# Fitting a helical minibinder to a Bacillus 8-oxo-dGTP diphosphatase

Covering an oily patch on a protein is awkward when polar groups lie around it, because any that lose their water need a new partner. This site on 8-oxo-dGTP diphosphatase from Bacillus posed that problem, with phenylalanines on its strands, arginines beside them and backbone exposed at the start of a helix.

Target sequence: MTIPSYKLSVAICVLNKKGEILLVKNKIRGWEFPGGYVDYGETIGEAAVREVKEETGTDIRLTRFLGFEQNIEKQTLISIFEGVHLRGELKKSNETLDVGYFSETLAQQKITRPVYKERIRRCLNPAMIPFSIYYINN

Starting binder, 64 residues long: MKILSDEEAEKALKKAFETAKDFQDATNRLMAILARVNSAEGFKLVMEYFKKVNEYYEELEAQQ

The two are predicted to dock like this:
């Protein structure tokens, strides 16, 4: 029996001054929070800031820890943070189809995966923060 | 990596909270402690300290 391993990733609820939510459009998963795996040699906070910069061109400051999601099927622990826009013009990366800031209502219309829709609801509800939830797959 | 008892985890969490330089530093330290916890009580303590960190740094920003 080998010791099981889990992948560590981040997802970031980035807000601008108008309270709009930053989303990126993934080729396969559709619209989602910016995020990705934590690289060797970096802290989880460094990964969060790096992923947003790489995917959106945006510099952010992390402001809250929102919670954990455990994706059982993918053996991934996802750490979710809140961040605020500091500077930079939106610029999609080679791996994304689109990027933008959206109101909560428009974000819910754009997101197709139920897990991601629920993620936004939890992240914007102070009474649920910090959360710890799991799901089998998404 | 050494697994922390509940008492050791609480002591480490308190120290991390009290000595952190900023929100990101506090978060990074709490995550490092989480990796060394393997009990329900330890996990609950980590989540409680994340809530404390959120509240503390939100309060600091409100004073600006």
């Amino acid at each position: 029996m080998t010791i099981p391993s889990y992948k560590l990733s981040v997802a970031i609820c980035v807000l601008n001054k108008k309270g709009e939510i930053l989303l990126v459009k993934n080729k396969i998963r559709g619209w989602e929070f910016p995020g990705g795996y934590v690289d060797y040699g970096e802290t989880i906070g460094e990964a969060a800031v790096r992923e947003v910069k790489e995917e959106t061109g945006t510099d952010i400051r992390l402001t809250r820890f929102l919670g954990f999601e455990q994706n059982i099927e993918k053996q991934t622990l996802i750490s979710i943070f809140e961040g605020v826009h500091l500077r930079g013009e939106l610029k999609k990366s080679n791996e994304t189809l689109d990027v933008g800031y959206f109101s909560e209502t428009l974000a819910q219309q754009k997101i197709t995966r139920p897990v991601y829709k629920e993620r936004i609801r939890r992240c914007l509800n102070p009474a649920m923060i910090p959360f710890s939830i799991y799901y089998i797959n998404n | 990596m050494k697994i922390l008892s509940d008492e050791e985890a609480e002591k480490a969490l308190k120290k991390a909270f009290e000595t952190a330089k900023d929100f990101q530093d506090a978060t990074n330290r709490l995550m490092a402690i989480l990796a060394r916890v393997n009990s329900a009580e330890g996990f609950k303590l980590v989540m409680e300290y994340f809530k404390k960190v959120n509240e503390y740094y939100e309060e600091l920003e409100a004073q600006q």

The binder faced the site with its second and third helices, and each round applied edits chosen by a script to the best design so far. All structures and changes in binding came from computation, not experiment.

## Round 1: F23K

The predicted effect of F23K was strongly negative. On the binder's second helix, F23 had rested against the target's L62, T63, R64, F65 and F81. With lysine, the binder could not be placed reliably, probably because a flexible, charged chain was a poor substitute for a ring in this largely nonpolar spot.

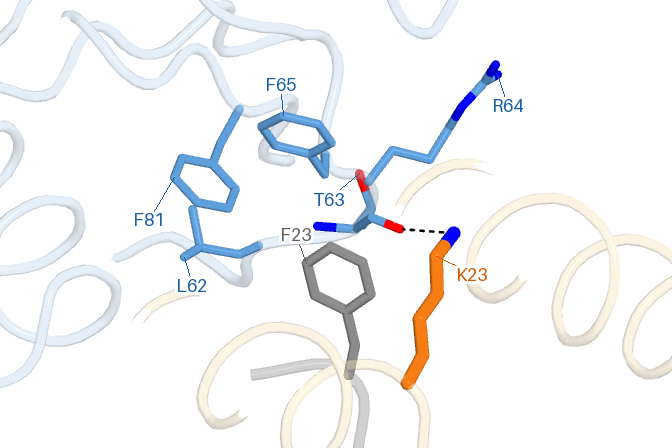
F23K, with the old side chain in gray, the new one in orange and target residues L62, T63, R64, F65 and F81 in blue. The close-ups each come from a single predicted structure, whose polar contacts are dashed; some don't hold up in repeat predictions, and the text doesn't count them.

## Round 2: N28D

N28D increased predicted affinity and was kept. At this second-helix position, both residues touched the target's T43 and hydrogen-bonded to it and to the backbone of G45. The contacts were unchanged, but a negative charge may have suited the start of the target helix, where backbone NH groups typically lack partners.

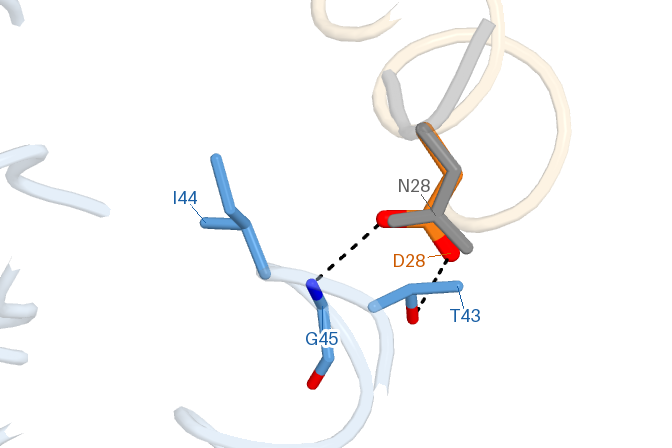
N28D beside target residues T43, I44 and G45.

## Round 3: F23H

F23H was computed to be highly unfavorable. No dependable binding arrangement remained, whereas phenylalanine had lain along the target's L62 to F65. Histidine's smaller, more polar ring apparently could not do the same job.

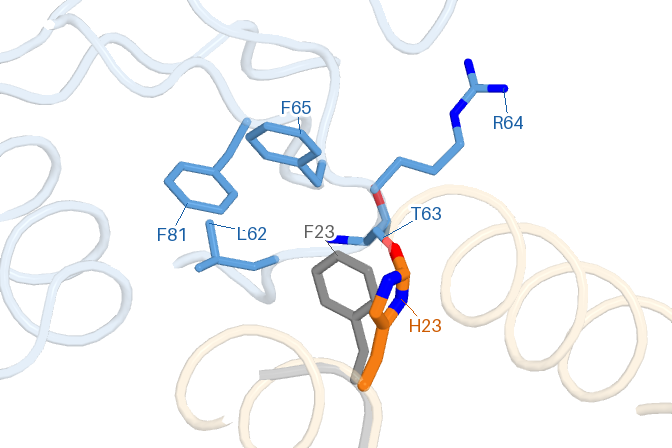
F23H with the target's L62 to F65 and F81.

## Round 4: L34H

L34H had a positive predicted effect and was carried forward. Histidine leaned from the second helix onto the target's F68, as leucine had, while the target's F65 gained contact with binder M31 and lost it with F23. Pairing two rings may have helped, as may that rearrangement.

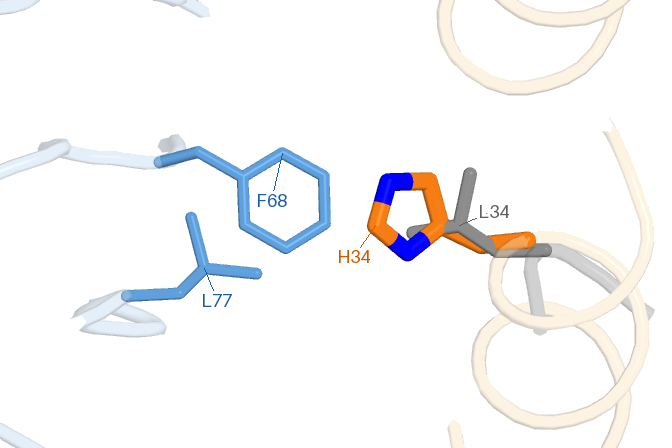
L34H near target residues F68 and L77.

## Round 5: M31V, F50L and E61Y

Together, M31V, F50L and E61Y left predicted affinity about level, and none was kept. V31 on the second helix retained the target's I44, F65 and F68 but no longer reached F81. On the third helix, L50 still met the target's F65 and F68, and Y61 lay against R61 in place of a salt bridge. Nearby packing shifted too, so individual gains and losses could have cancelled.

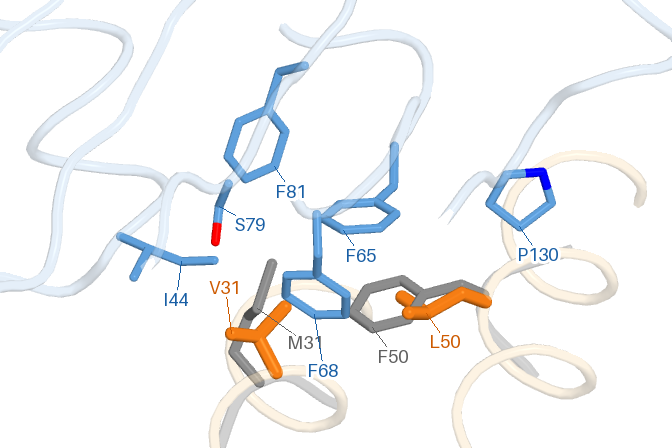
M31V and F50L among the target's I44, F65, F68, S79, F81 and P130.

## Round 6: E48A

E48A was computed to be neutral and was not adopted. Neither side chain at this third-helix position made lasting contact with the target.

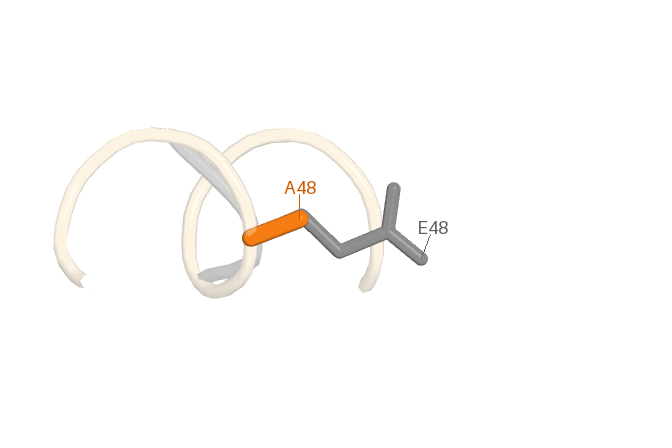
E48A, with no target residue near enough to show.

## Round 7: M31L

Predicted affinity increased with M31L, which joined the best design so far. Leucine touched the same target residues as methionine: I44, F65, F68 and F81. Binder F23 also regained the target's F65, while binder M47 lost it. Being less flexible than methionine, leucine may have filled this oily space with less freedom to lose on binding, while still reaching further than valine.

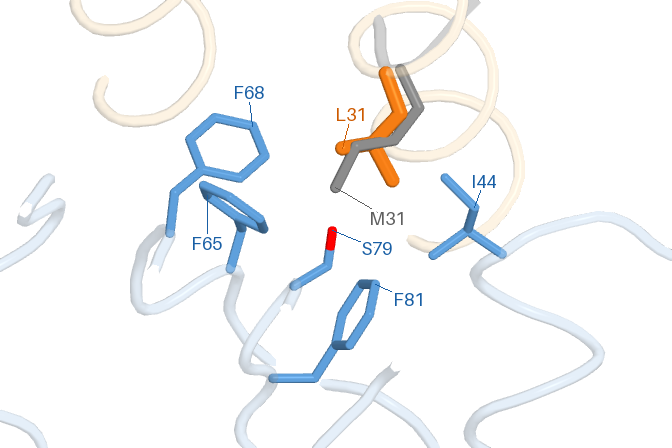
M31L amid target residues I44, F65, F68, S79 and F81.

## Round 8: E58A

E58A made little predicted difference and was dropped. In the starting design, this third-helix glutamate had formed a salt bridge with the target's R64. That pairing was no longer steady, so alanine, which also made no lasting contact, probably removed little.

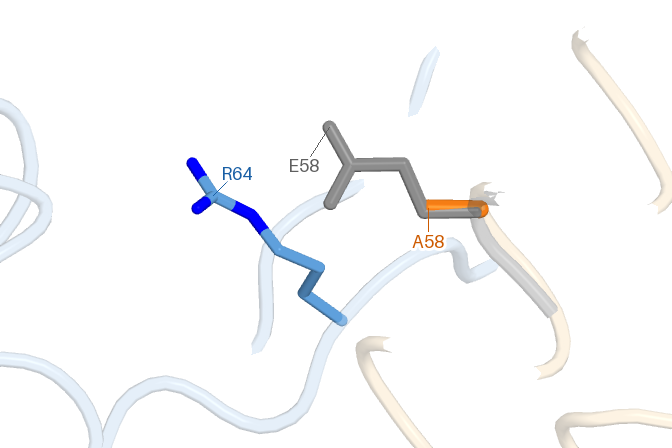
E58A near the target's R64.

## Round 9: F50Y

F50Y sharply decreased predicted affinity. Tyrosine kept the contacts with the target's F65 and F68 and added P130, but binder F43 and M47 both came away from F68. The extra hydroxyl may have been costly to bury and may have displaced those neighbors.

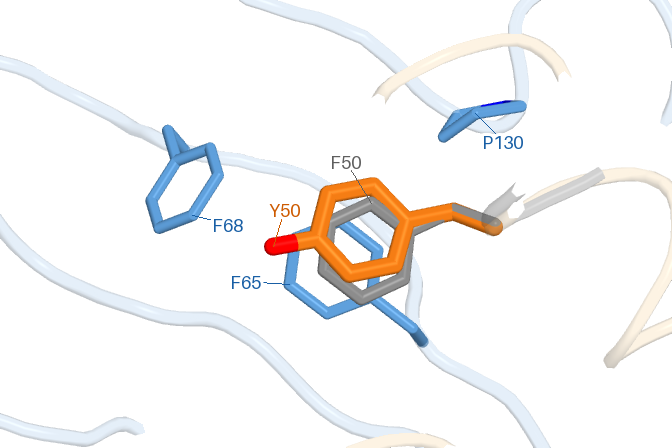
F50Y with target residues F65, F68 and P130.

## Round 10: F50W

For F50W, the predicted effect was heavily negative. Tryptophan held on to the target's F65 but traded F68 for P130. Binder F43 also lost the target's F68, and binder Q24 lost L62. The larger ring probably crowded the interface, and gains elsewhere, including a restored salt bridge from binder E58 to target R64, did not compensate.

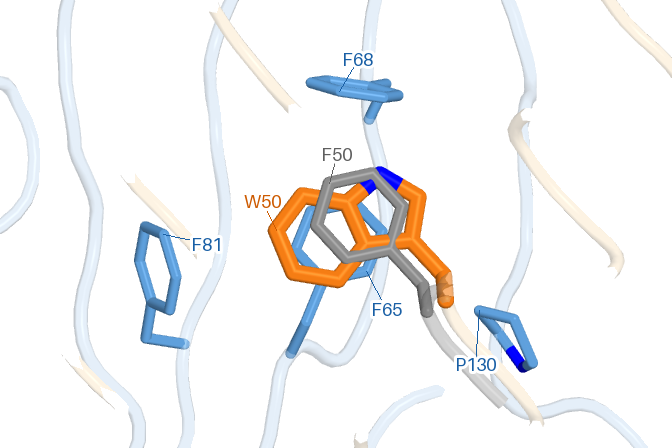
F50W beside the target's F65, F68, F81 and P130.

## Round 11: E61S

Predicted affinity barely moved with E61S, so glutamate stayed. Serine gave up the salt bridge to the target's R61 and formed nothing steady instead. The bridge seemed to be worth little, as is common when water competes for the charges.

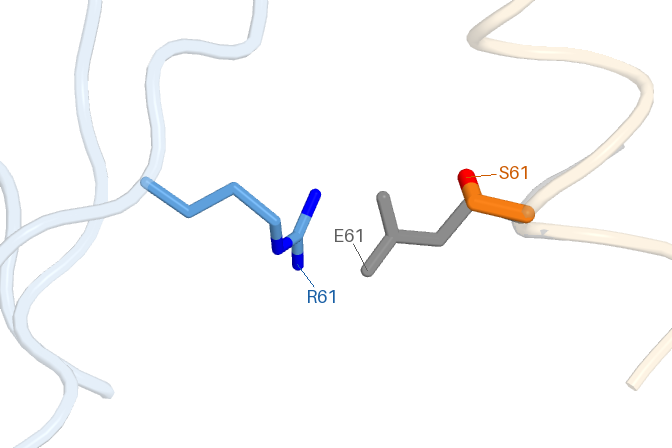
E61S next to target residue R61.

## Round 12: E10L

E10L had a negligible predicted effect and was set aside. The position lay on the binder's first helix, where neither glutamate nor leucine consistently reached the target.

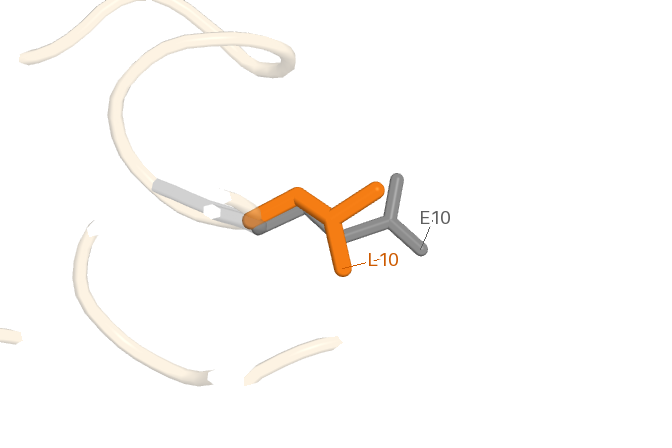
E10L, too far from the target for any of its residues to be drawn.

## Round 13: F23Y

F23Y was computed to be very unfavorable. Phenylalanine's fit along the target's L62 to F65 gave way to an uncertain placement of the binder. Since tyrosine adds only a hydroxyl, this spot seemed to tolerate little extra length or polarity.

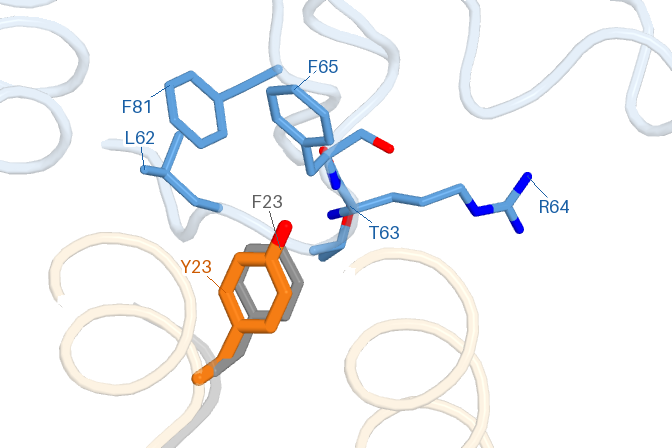
F23Y against target residues L62 to F65 and F81.

## Round 14: F43I

With F43I, predicted affinity held roughly constant, and the edit was not kept. F43 on the third helix had touched the target's F68 and S132, while isoleucine had no regular partner. Those contacts thus looked dispensable, and their loss alone probably did not explain the results at binder position 50.

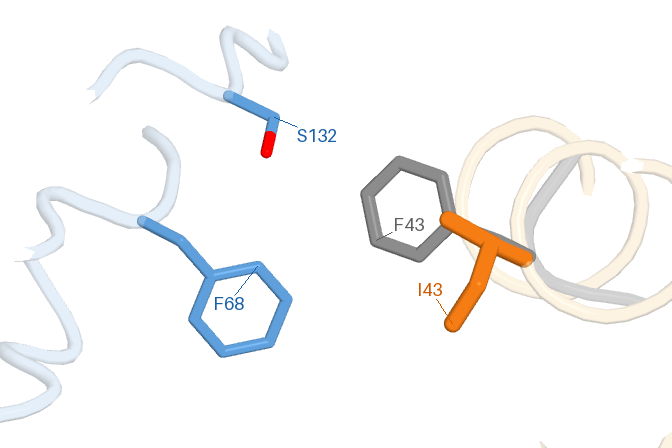
F43I near the target's F68 and S132.

## Round 15: K21E, D25E and T27A

The combination of K21E, D25E and T27A was computed to be favorable, and all three were retained. Binder positions 21, in a loop, and 25, on the second helix, had no stable target contact before or after. T27 had grazed the target's F65 and F81, and alanine brushed only F81. Meanwhile binder F23 gained the target's F81, and binder F50 lost F68. A smaller residue at 27 may have let F23 settle in, but no edit was tested alone.

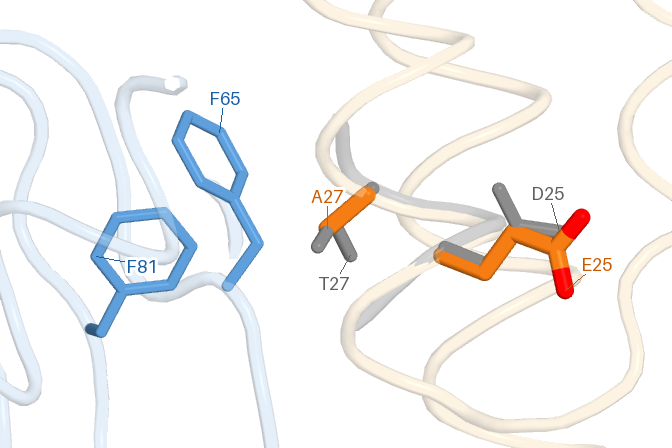
T27A and D25E with target residues F65 and F81.

## Round 16: K51S

K51S was about neutral for predicted affinity and was left out. Lysine on the third helix had lain against the target's P130, which serine only skimmed, suggesting that close contact here added little.

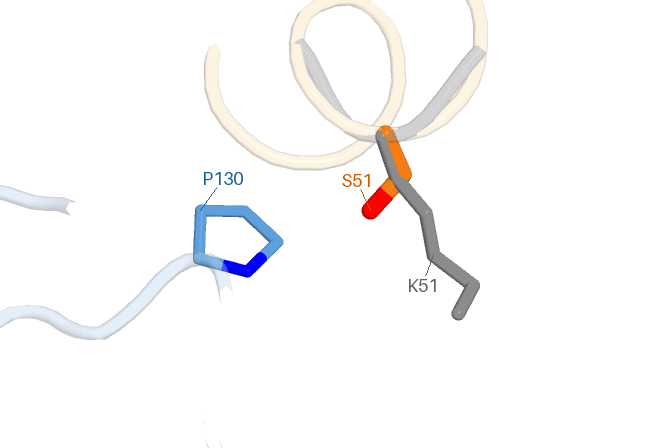
K51S beside the target's P130.

## Round 17: N54K

Predicted affinity decreased steeply with N54K. From the third helix, asparagine had rested on the target's R64 and hydrogen-bonded to the backbone of F65. Lysine left the binder without a reliable position. It probably could not reproduce that bond's geometry, and it would have brought a positive charge close to the arginine.

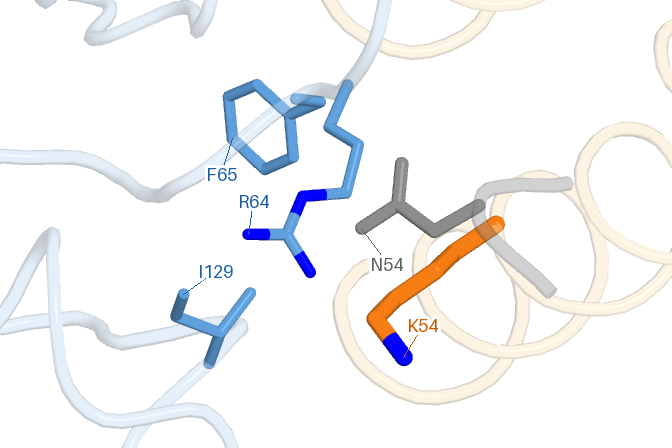
N54K with target residues R64, F65 and I129.

## Round 18: F50Y

Tried on the updated design, F50Y had a strongly negative predicted effect. Phenylalanine now touched only the target's F65, and tyrosine added F68 and P130. However, binder F43 and M47 again lost the target's F68, and F43 lost S132 as well. As in round 9, wider contact by one residue seemed to come at the expense of the overall fit.

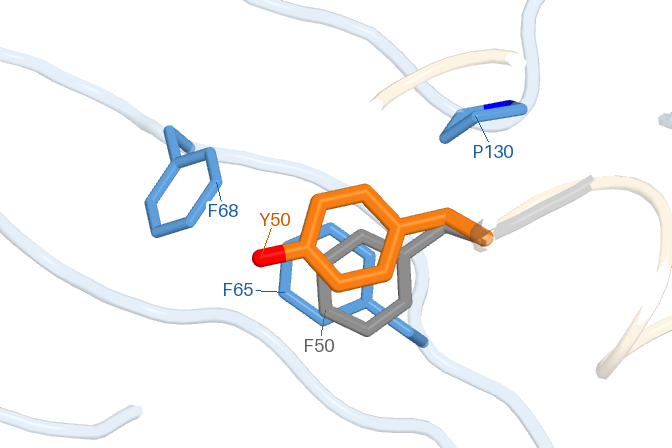
F50Y among the target's F65, F68 and P130.

## Round 19: A27E

A27E was computed to be severely unfavorable. Where alanine had lightly touched the target's F81, glutamate pressed on F65. Binder F23 lost the target's F65 and F81, and binder M47 lost F131, although binder F50 regained F68. A longer, charged side chain among these rings probably paid for shedding water and disturbed F23.

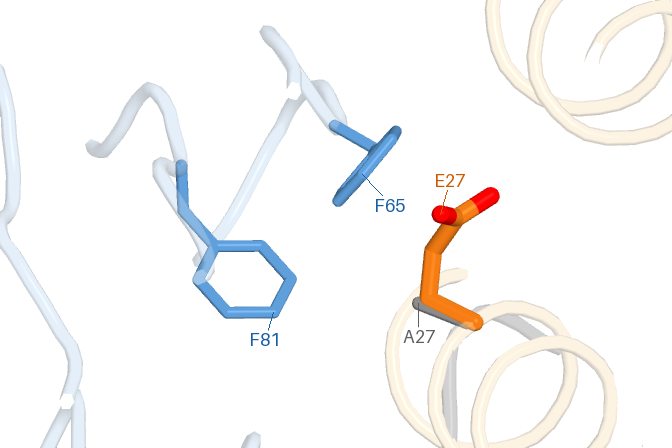
A27E near target residues F65 and F81.

## What this target wants from a binder

The best design overall came from round 15 and carried K21E, D25E, T27A, N28D, M31L and L34H. Its predicted affinity was far above that of the start, and its interface was modelled with confidence.

Final sequence: MKILSDEEAEKALKKAFETAEDFQEAADRLLAIHARVNSAEGFKLVMEYFKKVNEYYEELEAQQ

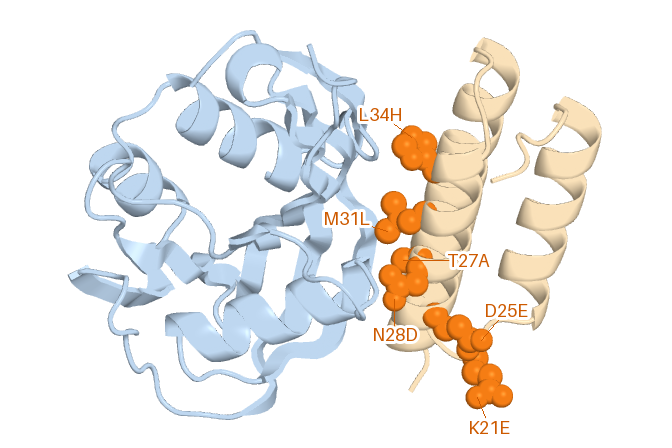
The final complex, with the target in pale blue, the binder in pale orange and side chains that differ from the start as orange spheres.

The predictions favored a closely fitted nonpolar core over the target's F65, F68 and F81. That meant phenylalanine at binder position 23, leucine at 31 and phenylalanine at 50, where leucine was tolerated within a combined edit. Binder M47 also lay in this core but was never varied. Position 27 appeared to suit a small, uncharged residue.

Around the core, the predictions favored binder H34 against the target's F68, along with short polar side chains bonded to target backbone: D28 to G45 and N54 to F65. Binder positions 10, 43, 48, 51, 58 and 61 each accepted a substitution with little predicted change. The things to avoid were charge or added polarity at 23, a hydroxyl or larger ring at 50, glutamate at 27 and lysine at 54.